A tryptophan lies at the heart of this binding site, with a phenylalanine to one side, a tyrosine to the other and acidic residues around the rim. The target is a self-protective colicin-like immunity protein from Pseudomonadaceae, or possibly one domain of it, and the binder is a helical minibinder of 90 residues.

Target sequence: MIANHEERYAAVVAEMIAAGLVDRSELPTLEALTQTIKDTMEDEALSFPDFESFFAWWDVVTAYDQMDEESSAERHKPALEVAFDLLVSQGYFEST

Starting binder: SPSPFTPIQQRIINFLESLKEKGEKALEEGDPELAKIYVMNALKLIVNFLERVIAEGDPADAPFEIELKRLYKEAEELLEEVLEEIRRQQ

The two are predicted to dock like this:
Amino acid sequence: MIANHEERYAAVVAEMIAAGLVDRSELPTLEALTQTIKDTMEDEALSFPDFESFFAWWDVVTAYDQMDEESSAERHKPALEVAFDLLVSQGYFEST
Amino acid sequence: SPSPFTPIQQRIINFLESLKEKGEKALEEGDPELAKIYVMNALKLIVNFLERVIAEGDPADAPFEIELKRLYKEAEELLEEVLEEIRRQQ
């Protein structure tokens, strides 16, 4: 289960690097990104059980904090989706 | 006439409306617990944006503050419907 997400993450990262969107050193491990998503939602007391709503929130907040029409969130969307799908598969959103 | 909202403010309004719509859809589909999640997210975020707007105190943001308050009232009304349905299903 987690091994499949790791393979998916590696493939996504390789594509992002090949496309020139990011440098290898700029991306966290899947584990670190997953923890960042959890920490961010807990700090805000939010729970987005679907990726569409989670990413829309992340994108809007990033743009608002930067006071900028251009958001860097889109560049990271494929990696965020893998991390979010891992959280869903682990049952993070099922308790309560 | 031109919008009273900046492009970023309009994106926030659209996003909050989308959360309300997801809550309405979940309620319609018989899942009021899921509806509650979306509506509570919307309410929490509206408060957070209101706090920022009030703290900055920019008079140009008055239309946005008014719109956030309107959205809060709508989300509150939807939450009441959601909670009633949760009680009915118990």

All structures here are models, and every effect on binding comes from calculation rather than experiment.

The binder's first helix lies along the target helix bearing W57, V60 and Y64. Its second helix follows the target loop from L46 to D50 and also reaches Y64. Substitutions always refer to the binder. Each design is built on, and compared with, the best one so far, which we call the baseline.

We begin in the first helix with L19K and K22S. L19 rests against the target's F48, and K22 forms salt bridges with its D50 and E52. The predicted effect of the pair on binding, judged against the baseline, is a reduction. K19 only grazes the target's S53, and S22 makes no lasting contact. Losing both a nonpolar contact and the charge pairing probably costs more than is recovered, though we cannot divide the blame.

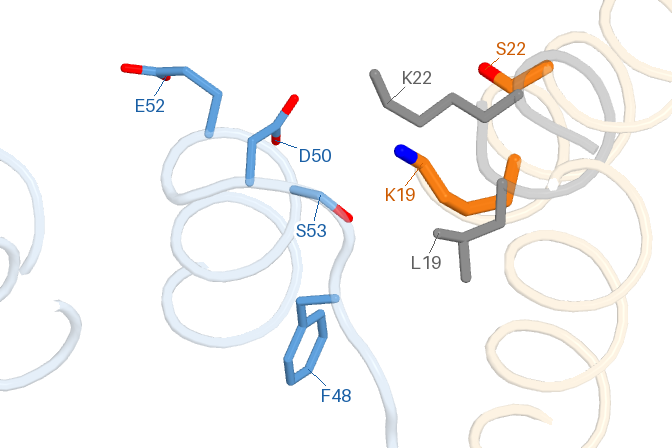
L19K and K22S near the target's F48, D50, E52 and S53, with old side chains in gray, new ones in orange and target residues in blue. Dashes in these pictures mark polar contacts in a single prediction; the discussion ignores those that don't recur across predictions.

Near the start of the same helix, I8L replaces an isoleucine that touches the target's Y64, M67 and D68. The calculations indicate that this substitution favors complex formation. L8 settles against the target's A63 and Y64, while the binder's K44 gains a hydrogen bond to the backbone of target A45. Leucine branches farther from the backbone than isoleucine, which may suit both the helix and this nonpolar patch. I8L joins the baseline.

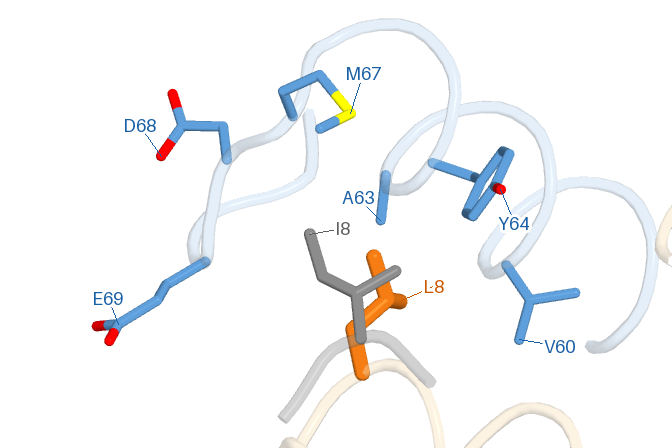
I8L among the target's V60, A63, Y64, M67, D68 and E69.

In the second helix, I37M alters a residue that leans on the target's P49. In summary, the prediction is a setback. M37 reaches the target's S47 as well as P49, so the contacts alone do not explain the loss. Perhaps a long, flexible side chain is costly to hold against this loop. I37 stays.

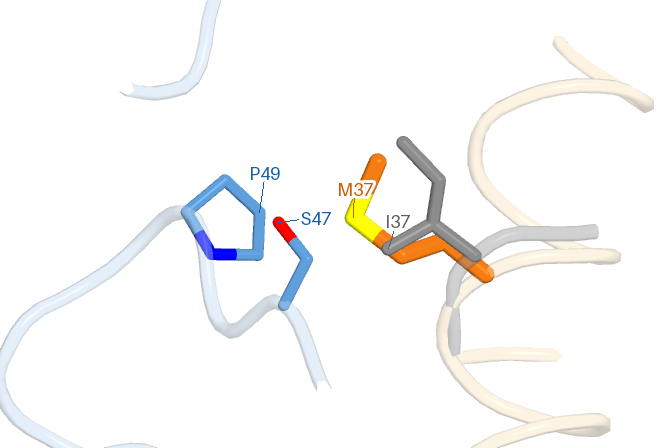
I37M beside the target's S47 and P49.

The next design combines L8E and K44E. L8 touches the target's A63 and Y64, while K44 lies against its L46 and hydrogen-bonds to the backbone of its A45. Consider the two together, which tend to worsen predicted binding. E8 meets the target's Y64 and M67, and E44 on the binder keeps L46 but loses the hydrogen bond. The binder's F15 and L19 also leave target F48, and K22 loses its salt bridge to target E52. Added negative charge plausibly suits this acidic surface poorly, but neither substitution is isolated.

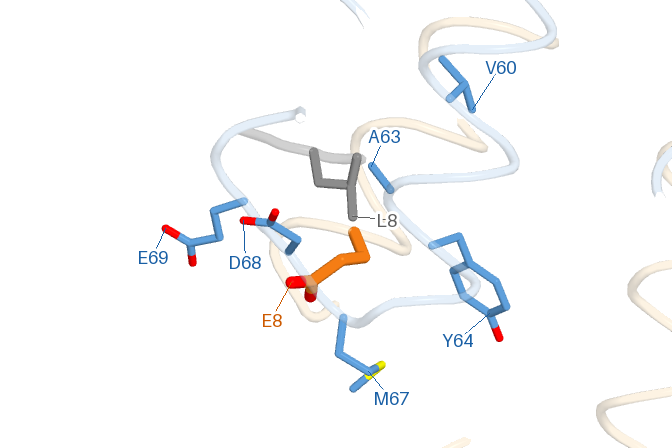
L8E with the target's V60, A63, Y64, M67, D68 and E69.

L8S changes the same leucine alone, again starting from its contacts with the target's A63 and Y64. The computed effect on binding is a reduction. S8 touches only Y64, and the first helix again gives up target F48 and the salt bridge to target E52. Serine is uncharged, so the likelier problem is a lack of nonpolar bulk. L8 is retained.

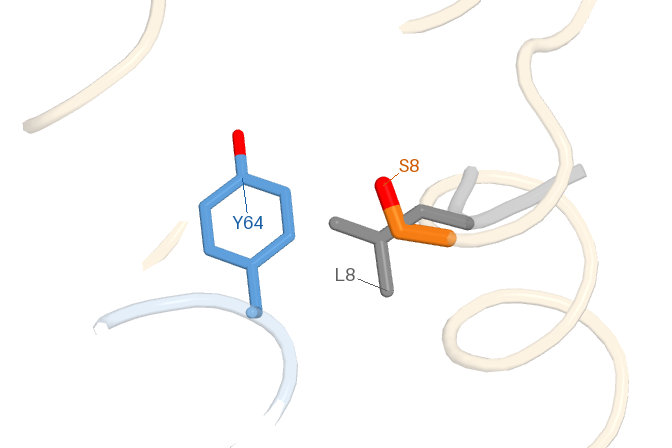
L8S beside the target's Y64, with the old binder laid onto the new pose.

F15L sits midway along the first helix, where the phenylalanine contacts the target's F48, A56 and W57. The calculations suggest that the substitution favors the complex. L15 keeps A56 and W57 and lets go of F48. A shorter list of partners can evidently go with a better prediction, perhaps because leucine fits against the target helix more easily than a rigid ring. F15L is carried forward.

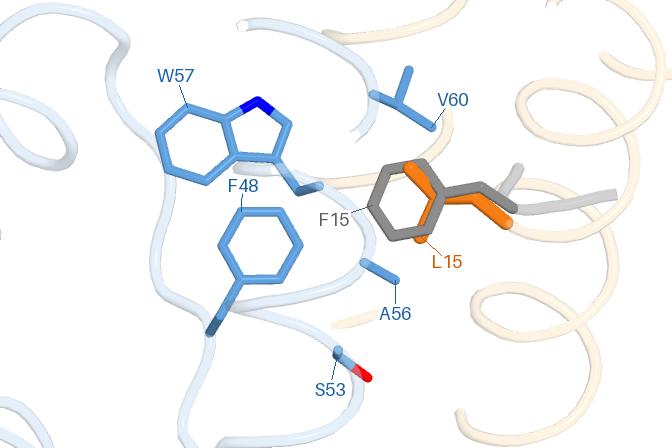
F15L facing the target's F48, S53, A56, W57 and V60.

N48K, in the second helix, replaces an asparagine that just brushes the target's E44. The forecast amounts to a neutral change. K48 forms a salt bridge with that glutamate, but at an exposed edge such a pair may barely repay the cost of displacing water. The baseline keeps N48.

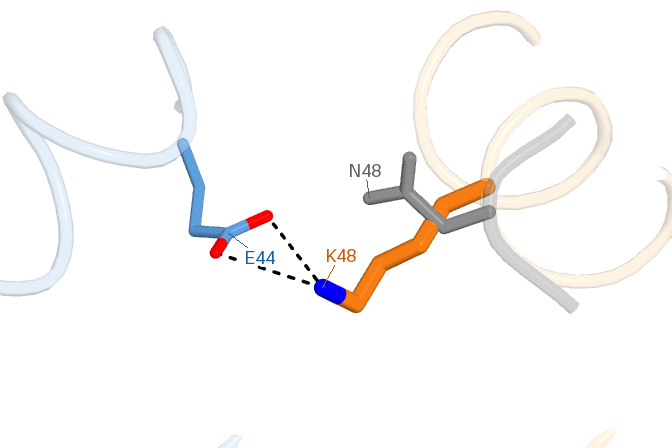
N48K next to the target's E44.

I37T and L45I come together in the second helix. In the current baseline I37 touches the target's S47 and P49, and L45 touches its L46 and W57. This pair tends to improve modelled binding. Both new residues keep the same partners, and the shifts occur elsewhere: the binder's L8 and R11 gain target V60, its L34 gains target P49, and its L19 and N41 leave target F48. The new shapes may seat the helices a little differently, although neither substitution can take the credit alone. Both enter the baseline.

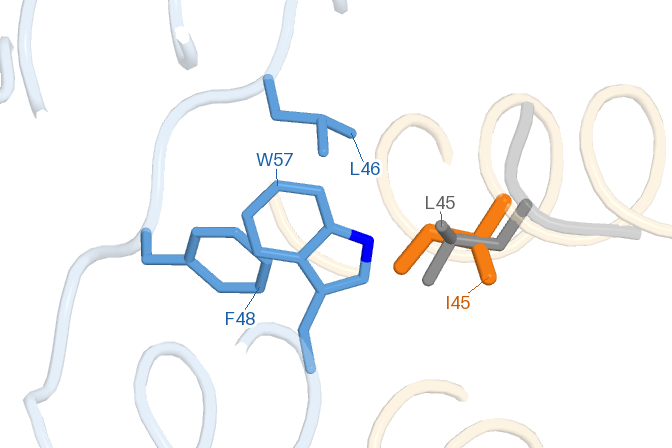
L45I with the target's L46, F48 and W57.

We now try N48K on this baseline, where the asparagine hydrogen-bonds to the target's E44. The predicted effect on binding is neutral. K48 makes the salt bridge, while contacts from binder L8 to target E69 and from binder E56 to target Y64 lapse. One polar interaction seems simply to replace another, and N48 remains.

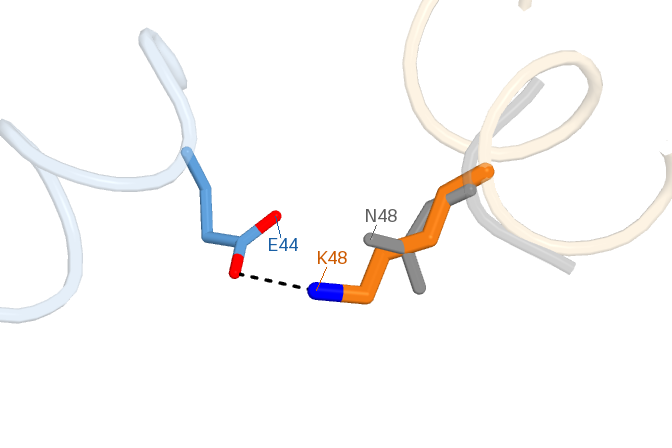
N48K and the target's E44.

I45A shortens the side chain that lies against the target's L46 and W57. The calculations indicate that it disfavors complex formation. A45 on the binder loses W57 and scarcely reaches L46, and the binder's K44 loses its packing against L46 too. Although L19 and N41 regain target F48, a methyl group probably leaves too much of this hydrophobic space empty. I45 stays.

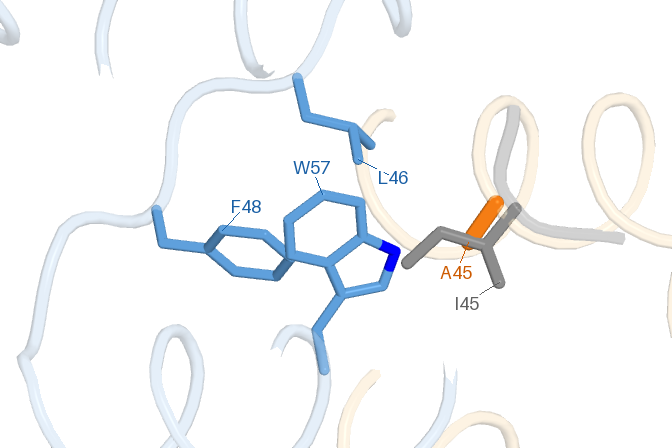
I45A opposite the target's L46, F48 and W57.

D61N removes a negative charge from the binder's third helix, at a position with no regular target partner. The computed verdict is a neutral change. N61 is equally uninvolved, and binder P7 slips from target E69 without evident cost. The charge is probably too remote to matter, and the substitution is not kept.

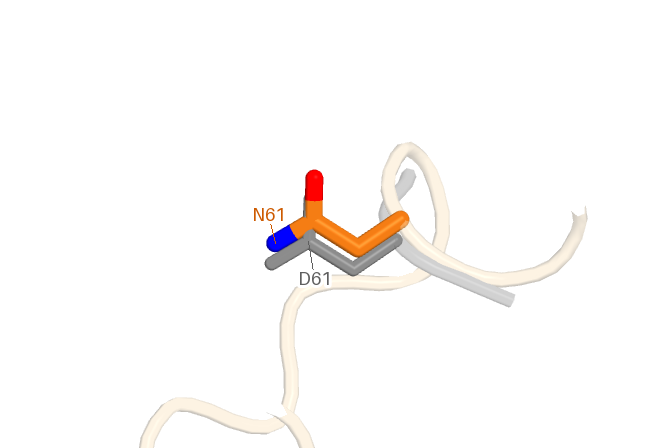
D61N, with no target residue close enough to draw.

E28K reverses a charge late in the first helix, where the glutamate lies clear of the target. It tends to leave predicted binding alone. K28 finds no partner either, which suggests that positive charge placed away from the interface does little, even against an acidic target. The baseline stands.

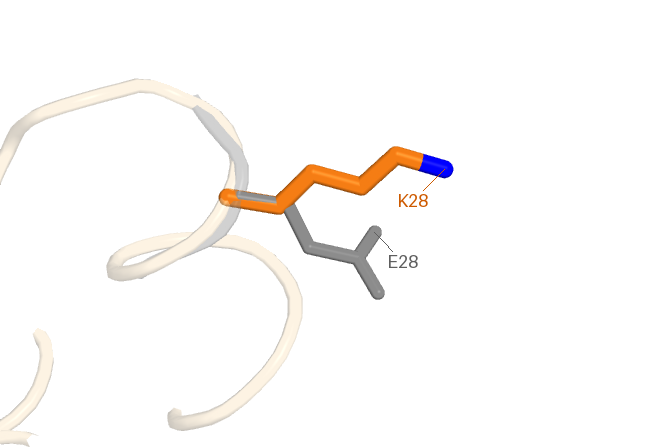
E28K, with no target residue nearby.

M40E in the second helix is paired with V82I in the third, and neither original residue holds a contact with the target. Their expected effect on binding is neutral. The new side chains also stay out of the interface, presumably the reason so little changes. Neither is adopted.

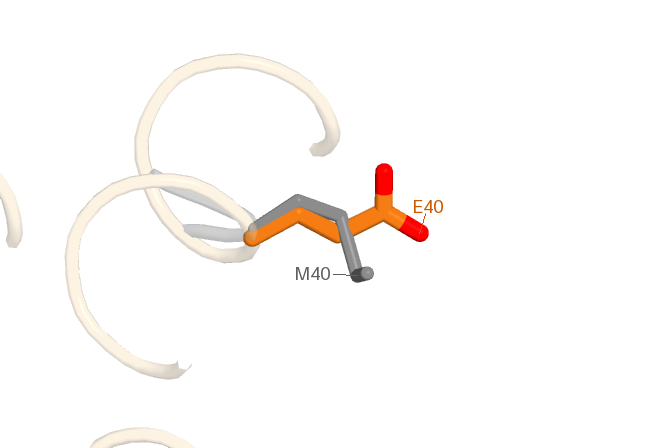
M40E, with no target residue in range to be drawn.

F5Y is combined with N48K. F5, in the loop before the first helix, has no settled target contact, while N48 hydrogen-bonds to the target's E44. The calculations find the pair neutral toward complex formation. Y5 gains no partner, K48 again pairs with the glutamate, and binder R11 and E56 lose their packing against target V60 and Y64, respectively. The salt bridge again seems to offer no net advantage, and the baseline is unchanged.

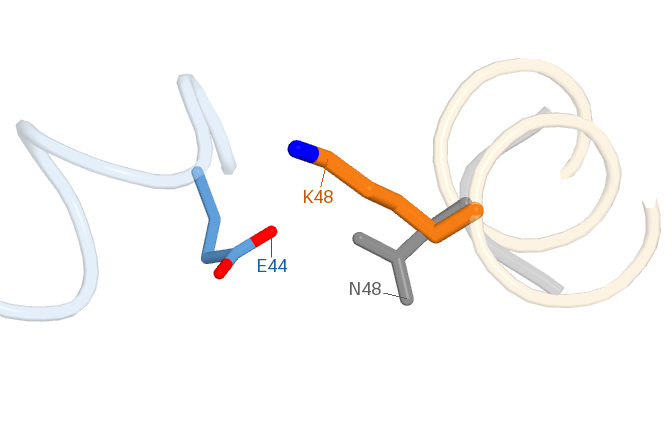
N48K alongside the target's E44.

A62I enlarges an alanine in the third helix that does not engage the target. In sum, the model predicts a neutral change. I62 does not engage it either, so the extra nonpolar surface probably has nothing on the target to cover. A62 is retained.

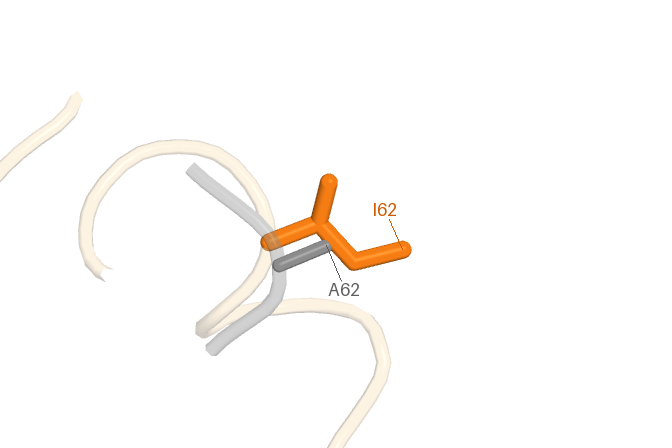
A62I, with no target residue near enough to show.

Next, A62I is joined by E33F. A62 is out of contact, and E33, early in the second helix, skims the target's terminal T96. Together they tend to leave computed binding where it is. F33 likewise only skims T96, I62 stays apart, and binder T37 and E56 lose their packing against target S47 and Y64, respectively. The chain end apparently offers the ring no pocket, and neither substitution is kept.

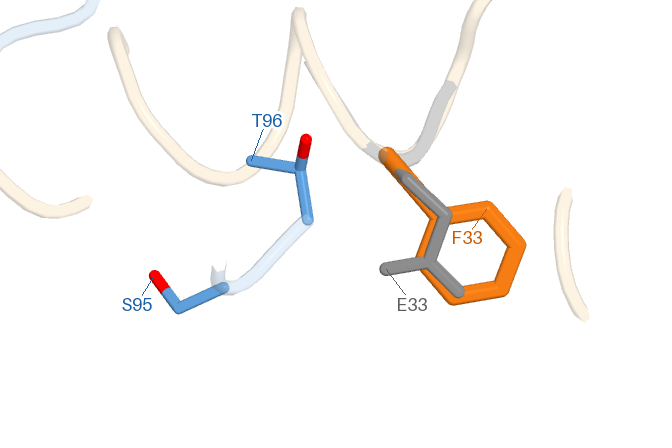
E33F near the target's S95 and T96.

F49Y adds a hydroxyl to a second-helix ring that rests on the target's V61 and Y64. The predicted effect, relative to the baseline, is a reduction in binding. Y49 trades target V61 for V60 while keeping Y64. The binder's R52 loses its salt bridge to target D65, and its L8 and R11 lose contacts with target E69 and V60, respectively. The hydroxyl may be awkward to accommodate in this nonpolar spot, nudging the binder aside. F49 stays.

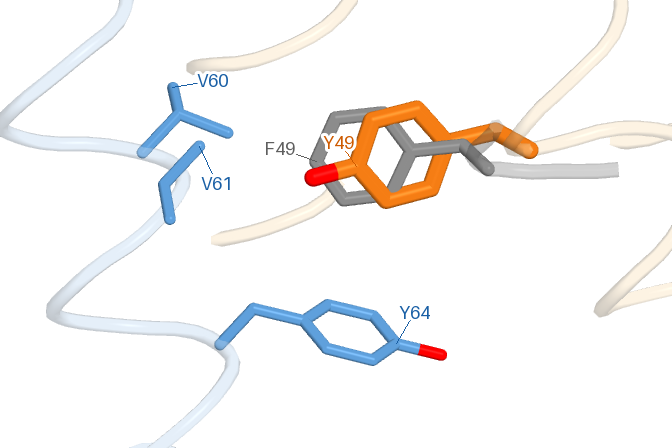
F49Y among the target's V60, V61 and Y64.

V47A trims a second-helix valine that has no persistent contact with the target. The calculations indicate that it is neutral toward complex formation. A47 makes no contact either, and the lapse of binder P7 from target E69 and binder E56 from target Y64 appears unimportant. This position probably contributes little directly to the interface, and V47 remains.

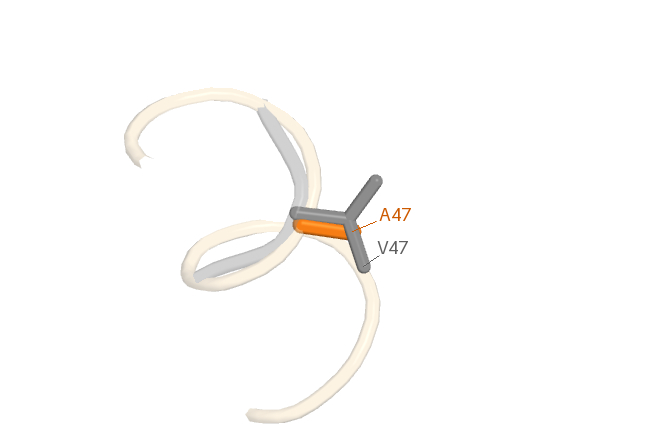
V47A, with no target residue close by.

The best design overall therefore carries I8L, F15L, I37T and L45I. It is predicted to bind far better than the starting binder, and its interface is modelled with confidence.

Final binder: SPSPFTPLQQRIINLLESLKEKGEKALEEGDPELAKTYVMNALKIIVNFLERVIAEGDPADAPFEIELKRLYKEAEELLEEVLEEIRRQQ

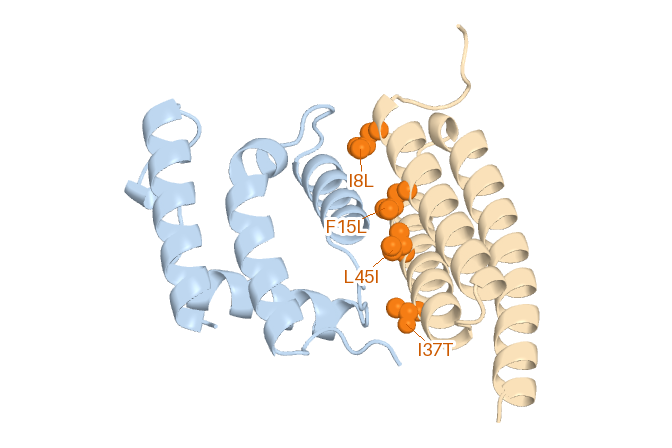
The whole final complex, with the target in pale blue, the binder in pale orange and the side chains that differ from the start as orange spheres.

For this target, the predictions favor well-fitted nonpolar side chains across the center of the site. On the binder, that means leucine at 8 against the target's V60, A63 and Y64, leucine at 15 against its A56 and W57, and phenylalanine at 49 against its V61 and Y64. Position 45 needs enough bulk to reach the target's L46 and W57. Isoleucine there is favored together with a compact threonine at 37, beside target S47 and P49.

Around that center, the best model uses positive and polar groups. The binder's R11 pairs with target D59, K22 with target D50 and E52, and R52 with target D65. Its Y38 hydrogen-bonds to target D50, and its N41 and K44 to the backbone of the target loop, though none of these residues is tested alone.

The predictions argue against serine at 8, methionine at 37, alanine at 45 and tyrosine at 49, and against the pairs L19K with K22S and L8E with K44E. A salt bridge from position 48 and substitutions away from the interface bring no computed gain. The predicted gains come from adjusting the size and shape of side chains that already touch the target.